# Nanobody swaps against an ArnR1-like protein

The target is an ArnR1-like winged helix-turn-helix domain-containing protein from Sulfolobaceae.

Target sequence: MMYEIEMVLNAIKEGAVNPGDAVIKTGLPRYEVLALFHILEELGLIEPIYSKGSHKAFRLTKKGEEILEGLKKGYELYIFVKPNPVQS

Starting nanobody, numbered sequentially rather than by an antibody scheme: EVQLVESGGGLVQPGGSLTLSCAASGFTFSSTPMAWYRQAPGKKRELVAGINSGGSTLYMDSVKGRFTISRDNAKNSVYLQMNSLRAEDTAVYYCARLAYMDGEVALPSHWGQGTLVTVSS

Backbone model:
């Protein structure tokens, strides 16, 4: 998982704009890359730069670039589901 | 050299309280987000609570209202006050320095040695 996240983020940094590009650049199974794009978009690590029909093009967010840099240093990514917002 | 030294673990009865401490050195503590993680036997290490440099906090659901993370920048220390302890809280607790933290992800860069908390009758 963590290697795959780093591989996909790096592929996008290097010019992949969609899951198909990332499959070519990473060699990962297509179903895994598709799932990772959904997860990475949900976490705010990548964002669409445009949509046409069912096709989207993506780029790294600032958060995505920071996380990629940490992963390249060997740090582990921890993902957690935040509870409902605390009422003030 | 970054060092994180946890203390305060021990054996406590259900419903009891403990305060964990983490003494930090080797980095600019006051500008660094910090966290407590825990690892129960046979489970993955998980975030318990985090605190950013400005004092904003986050907690996992199961500890909200029972645990409080705090920091003292003058003492380069982070604390975890644990109240209303349950058997499920039994774990090794780790202090962590974070390279990144927000409400969805954390990226720990350094870990302490861990301190054992056992909640048992």
């Amino acid at each position: 998982m963590m290697y795959e996240i780093e591989m996909v983020l790096n592929a996008i940094k290097e010019g992949a704009v969609n899951p198909g590009d990332a499959v070519i650049k990473t060699g990962l199974p297509r179903y895994e890359v598709l799932a990772l794009f959904h997860i990475l978009e949900e976490l705010g690590l990548i964002e669409p730069i445009y949509s046409k029909g069912s096709h989207k093009a993506f780029r790294l967010t600032k958060k995505g670039e920071e996380i990629l840099e940490g992963l390249k240093k060997g740090y582990e990514l921890y993902i957690f589901v935040k509870p409902n917002p605390v009422q003030s | 050299e970054v060092q994180l030294v946890e203390s305060g673990g021990g054996l406590v009865q259900p419903g009891g309280s403990l305060t964990l401490s983490c003494a930090a050195s080797g980095f600019t503590f006051s500008s660094t987000p910090m966290a407590w993680y825990r690892q129960a036997p046979g489970k993955k290490r998980e975030l318990v609570a985090g605190i950013n440099s400005g004092g904003s906090t986050l907690y996992m659901d199961s500890v909200k209202g029972r645990f409080t993370i705090s920091r003292d920048n003058a003492k380069n220390s982070v604390y975890l006050q644990m109240n209303s302890l349950r058997a499920e809280d039994t774990a090794v607790y780790y202090c962590a320095r974070l390279a990144y933290m927000d409400g969805e992800v954390a990226l720990p860069s350094h870990w302490g040695q861990g301190t054992l908390v056992t909640v048992s009758s």

All structures and effects on binding are a prediction model's presumably reasonable guesses, not measurements.

## 1. Leu107→Ala

Is the Leu107→Ala mutant predicted to be the better binder? No, it is predicted worse, and the starting design remains the reference.

Leu107, in the binder's CDR3 loop, nestles against target Ile67, Gly70, Tyr75, Glu76 and Leu77. The mutant cannot be placed reliably, but alanine is probably too small to fill this largely nonpolar pocket.

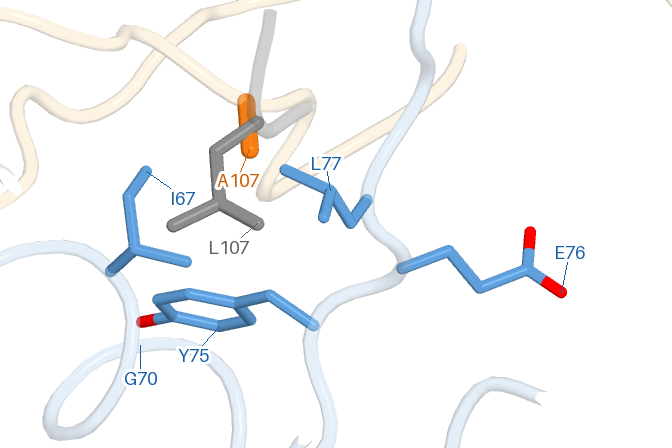
Leu107→Ala, overlaid on the reference pose, with the old side chain gray, the new one orange, and target Ile67, Gly70, Tyr75, Glu76 and Leu77 blue. Dashes in these pictures mark polar contacts in a single prediction; the text follows the consensus of the predictions, so the two can differ.

## 2. Gly103→Ala

Does Gly103→Ala improve predicted binding? Yes, greatly, and this mutant becomes the reference.

The CDR3 glycine only grazes target Phe80 and Lys82, and alanine just brushes Phe80, while binder Glu104 gains contact with target Leu43. These small changes hardly explain the gain. Alanine, being less flexible, may steady the loop.

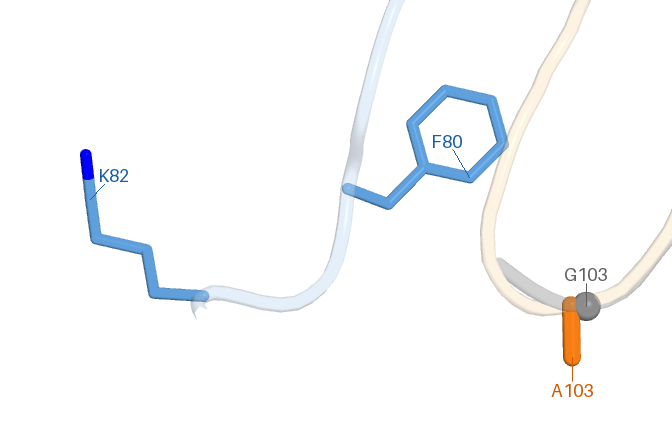
Gly103→Ala beside target Phe80 and Lys82.

## 3. Ser109→Ile

If Ser109→Ile were the only difference from the reference, would predicted binding stay the same? No, it would fall sharply.

Both residues at this CDR3 position rest on target Tyr75, but binder Ala99 loses its contact with that ring. The branched isoleucine may crowd the spot.

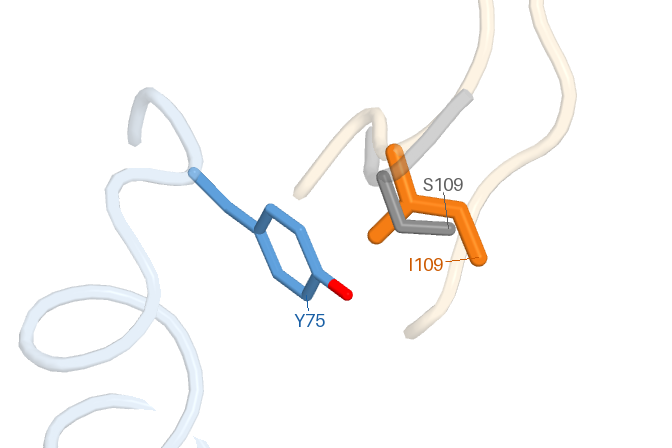
Ser109→Ile beside target Tyr75.

## 4. Leu58→Ile, Tyr100→Leu and Leu107→Val

Is a mutant combining Leu58→Ile, Tyr100→Leu and Leu107→Val predicted to bind better? No, far worse.

In the reference, CDR2's Leu58 touches target Phe80, CDR3's Tyr100 lies along target Lys63, Glu66 and Ile67, and Leu107 occupies its pocket. The mutant's position on the target is uncertain. Shrinking two well-packed side chains is a plausible cause, but no single swap can be blamed.

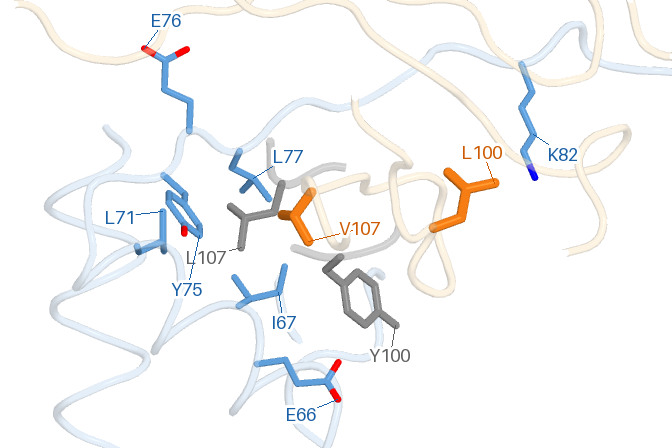
Leu107→Val and Tyr100→Leu, with target residues including Glu66, Ile67, Tyr75 and Leu77.

## 5. Ser109→Met

Does Ser109→Met improve modelled binding? No, it makes it worse.

Methionine meets target Tyr75 as serine does, so the contacts leave the loss unexplained. Even flexible bulk may fit poorly here.

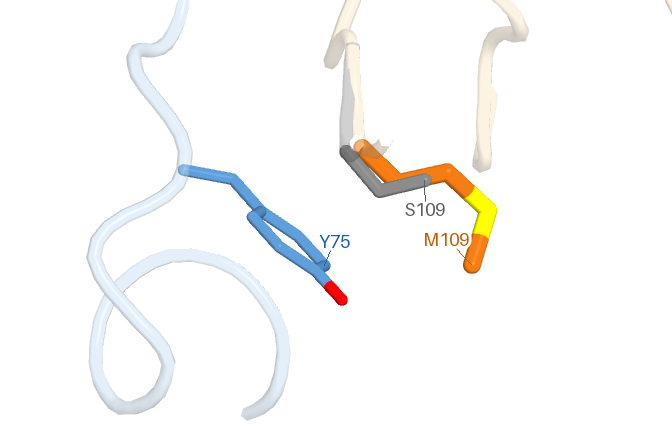
Ser109→Met beside target Tyr75.

## 6. Tyr100→Gln, Ala106→Trp and Ser109→Trp

With Tyr100→Gln, Ala106→Trp and Ser109→Trp together, would predicted binding hold steady? No, it would drop steeply.

In the reference, CDR3's Ala106 forms a backbone hydrogen bond with target Tyr78 and touches Phe80. Binder Tyr100 covers the target's Lys63 helix, and Ser109 meets target Tyr75. The mutant yields no trustworthy pose. Two large rings could crowd the interface while glutamine gives up aromatic packing, but these effects cannot be separated.

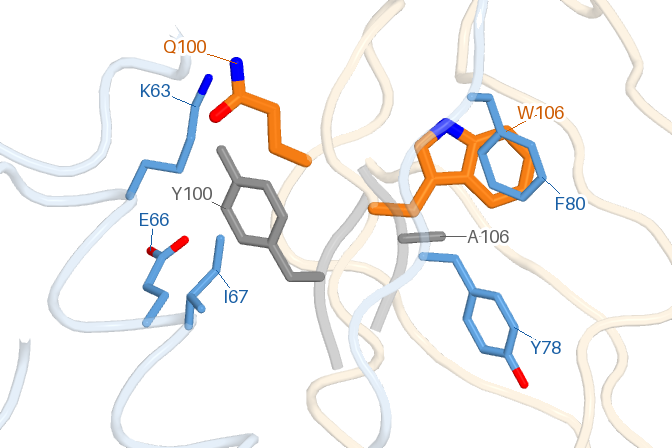
Ala106→Trp and Tyr100→Gln, with target Lys63, Glu66, Ile67, Tyr78 and Phe80.

## 7. Ser109→Tyr

Is the Ser109→Tyr mutant expected to be the better binder? No, it is predicted worse.

The new ring keeps serine's contact with target Tyr75 and finds no other partner. Since isoleucine and methionine also lose ground, the position seems to suit a small residue.

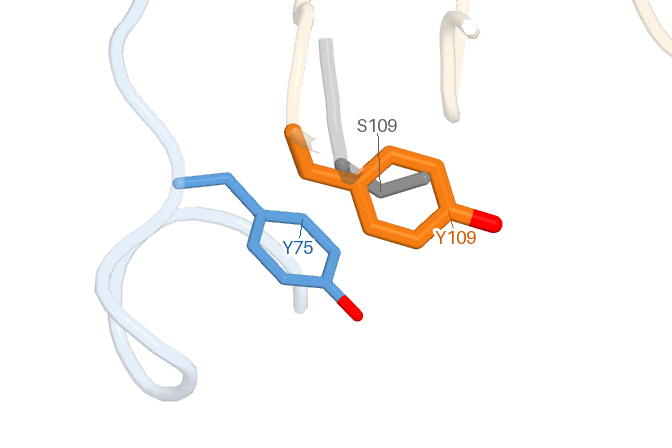
Ser109→Tyr beside target Tyr75.

## 8. Ala106→Ile

Does Ala106→Ile improve computed binding? No, it makes it much worse.

The backbone hydrogen bond to target Tyr78 survives, but contact with Phe80 goes, and binder Val105 parts from target Ile79. Isoleucine branches next to the backbone, which may disturb how this stretch lies along the target strand.

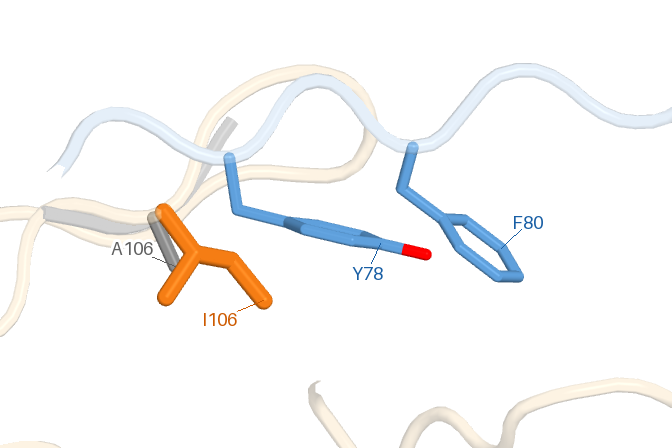
Ala106→Ile beside target Tyr78 and Phe80.

## 9. Pro108→His

If Pro108→His were the only change, would predicted binding remain the same? Yes, roughly, and the reference stays.

Unlike proline, histidine has a backbone NH, and this CDR3 position now makes a backbone hydrogen bond with target Glu76. Binder Leu47 and Leu107 also reach target Tyr78 and Leu71, respectively. However, proline's contact with Tyr78 disappears, as does binder Val105's with target Ile79. Gains and losses appear to cancel.

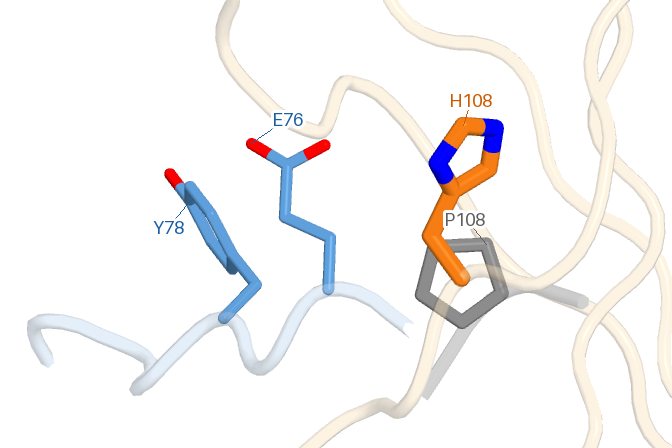
Pro108→His beside target Glu76 and Tyr78.

## 10. Pro108→Val

Is the Pro108→Val mutant predicted to be the better binder? Yes, and it becomes the reference, carrying Gly103→Ala along.

Valine makes the backbone hydrogen bond with target Glu76 while still leaning on Tyr78. The binder's framework Trp111 also gains packing and a hydrogen bond with Glu76. The contrast with histidine suggests that extra strand pairing pays when the surrounding packing is preserved.

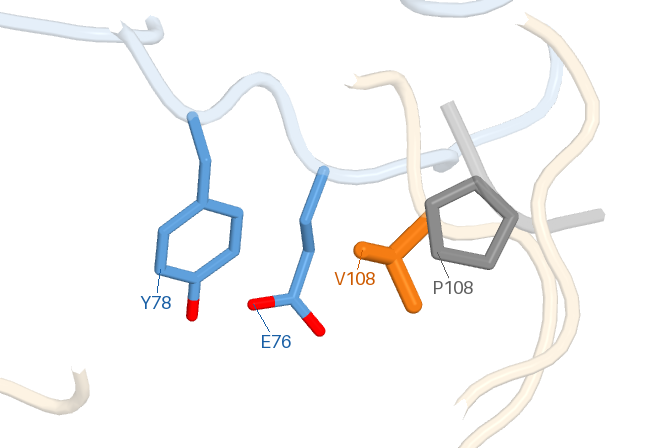
Pro108→Val beside target Glu76 and Tyr78.

## 11. Leu107→Tyr

Does Leu107→Tyr improve predicted binding? No, it weakens it severely.

Leucine fits among target Ile67, Gly70, Tyr75 and Leu77, whereas the tyrosine mutant has no dependable placement. A rigid ring with a polar tip probably overfills the pocket.

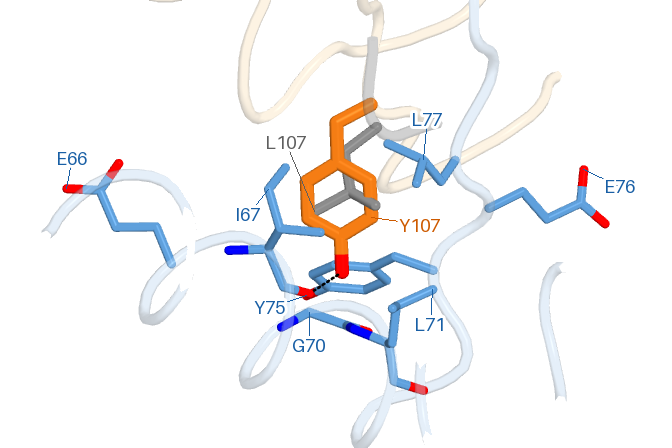
Leu107→Tyr, with target residues including Ile67, Gly70, Tyr75 and Leu77.

## 12. Tyr100→Gly

If Tyr100→Gly were the only difference from the reference, would modelled binding be unchanged? No, it would decrease greatly.

Tyrosine spreads across target Lys63, Glu66 and Ile67, while glycine makes no consistent contact. Losing that cover is the likely cost, perhaps compounded by a floppier loop.

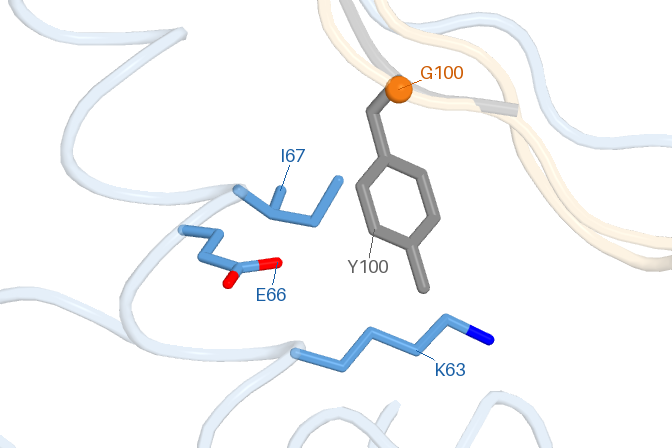
Tyr100→Gly beside target Lys63, Glu66 and Ile67.

## 13. Asp102→Val

Is the Asp102→Val mutant predicted to bind better? No, far worse.

CDR3's Asp102 forms a salt bridge with target Lys63. Valine touches the lysine but cannot pair with its charge. Binder Glu104 also loses its own bridge to Lys63 and its contact with target Leu43, and binder Val105 leaves target Ile79. The aspartate thus seems to anchor the neighbouring stretch of loop.

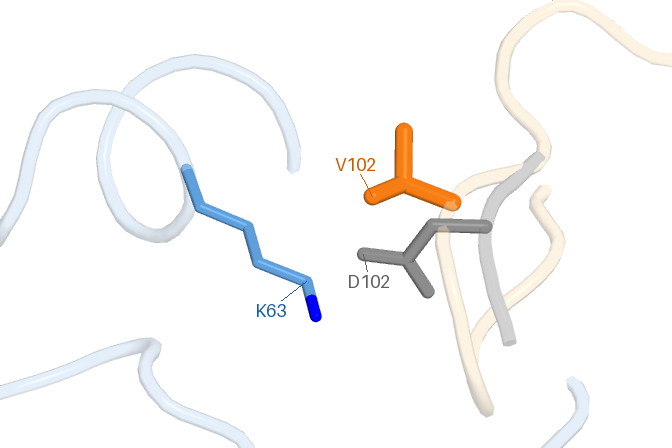
Asp102→Val beside target Lys63.

## 14. Tyr100→His

Does Tyr100→His improve expected binding? No, it is roughly neutral, so the reference keeps tyrosine.

Histidine still lies against target Lys63 and Ile67, and it hydrogen-bonds to Glu66, which tyrosine packs against. A smaller ring with a polar contact apparently does the same job.

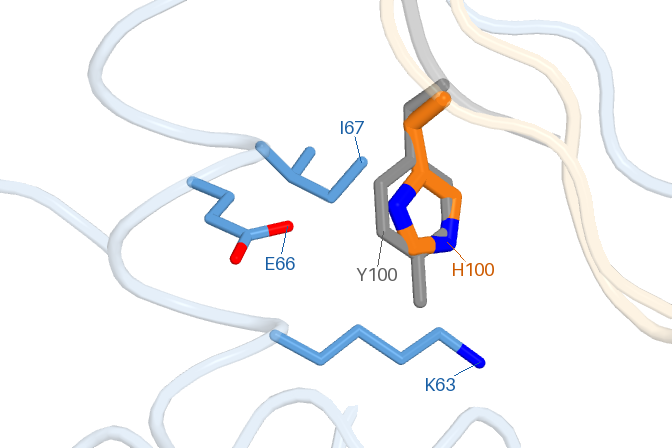
Tyr100→His beside target Lys63, Glu66 and Ile67.

## 15. Leu107→Trp

With Leu107→Trp as the only change, would predicted binding stay level? No, it would fall a long way.

Leucine's seat among target Ile67, Gly70, Tyr75 and Leu77 gives way to an uncertain pose. Tryptophan is probably too large. With alanine and tyrosine also losing, the pocket appears closely matched to leucine.

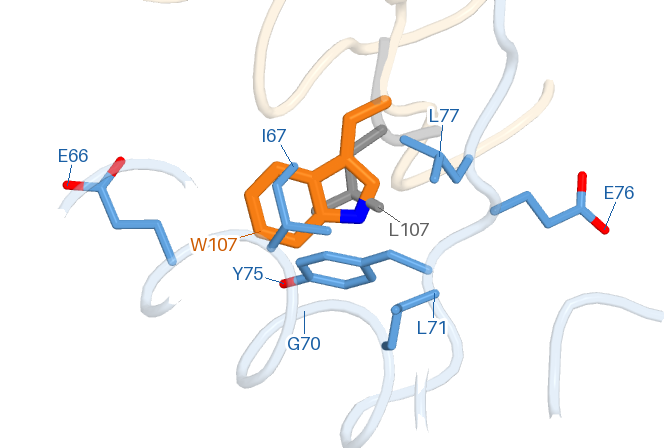
Leu107→Trp, with target residues including Ile67, Gly70, Tyr75 and Leu77.

## 16. Ser31→Thr, Val105→Ile and Ala106→Met

Is a mutant combining Ser31→Thr, Val105→Ile and Ala106→Met predicted to be the better binder? Yes, and it becomes the reference.

Position 31, in CDR1, has no lasting target contact before or after. In CDR3, Ile105 keeps valine's contacts with target Leu43, Leu77 and Ile79 and adds Lys63 and Ile67. Met106 retains alanine's backbone bond to target Tyr78 and its contact with Phe80, perhaps because it lacks isoleucine's branch. Fuller nonpolar packing at 105 could explain the gain, but none of these swaps is tested alone.

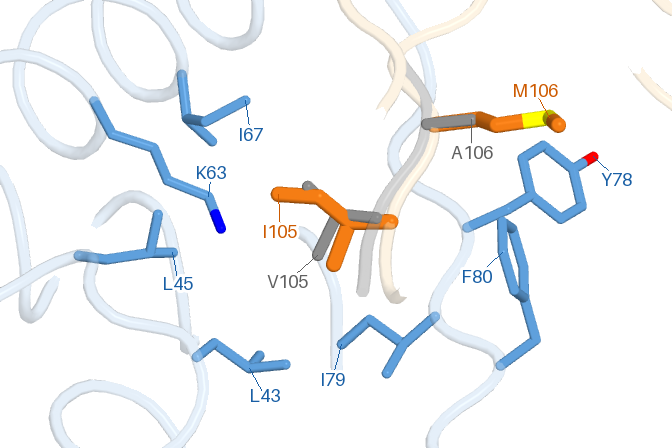
Val105→Ile and Ala106→Met, with target residues including Leu43, Lys63, Ile67, Tyr78, Ile79 and Phe80.

## The best design and what the target wants

Mutant 16 is the best overall and is predicted to bind far better than the start, with a confidently modelled interface. It carries Ser31→Thr, Gly103→Ala, Val105→Ile, Ala106→Met and Pro108→Val.

Final sequence: EVQLVESGGGLVQPGGSLTLSCAASGFTFSTTPMAWYRQAPGKKRELVAGINSGGSTLYMDSVKGRFTISRDNAKNSVYLQMNSLRAEDTAVYYCARLAYMDAEIMLVSHWGQGTLVTVSS

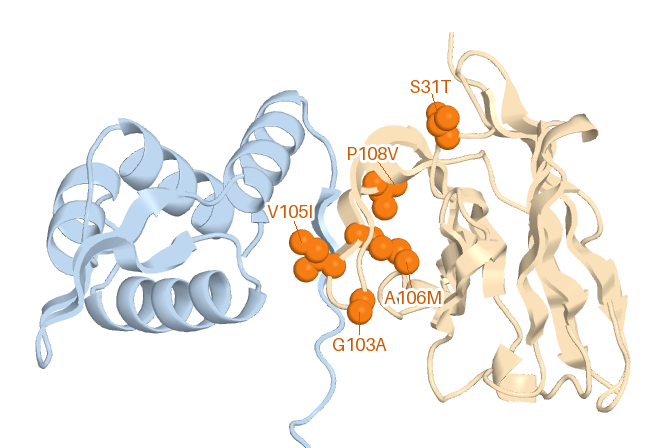
The whole final complex, with the target pale blue, the binder pale orange and side chains that differ from the start as orange spheres.

The predictions favor a CDR3 that pairs with the target's strand, through backbone hydrogen bonds from binder positions 104, 106 and 108 to target Phe80, Tyr78 and Glu76. The binder's framework Tyr37, Leu47 and Trp111 support the same stretch.

On the binder, they favor leucine at 107, a ring such as tyrosine or histidine at 100, and aspartate at 102 to pair with target Lys63. Alanine is preferred to glycine at 103, and valine to proline at 108. Isoleucine at 105 and methionine at 106 are supported only as part of a combination.

They argue against shrinking Leu107 or making it aromatic, stripping the side chain from 100, removing the charge at 102, placing isoleucine at 106, and replacing the small Ser109 with a bulky residue.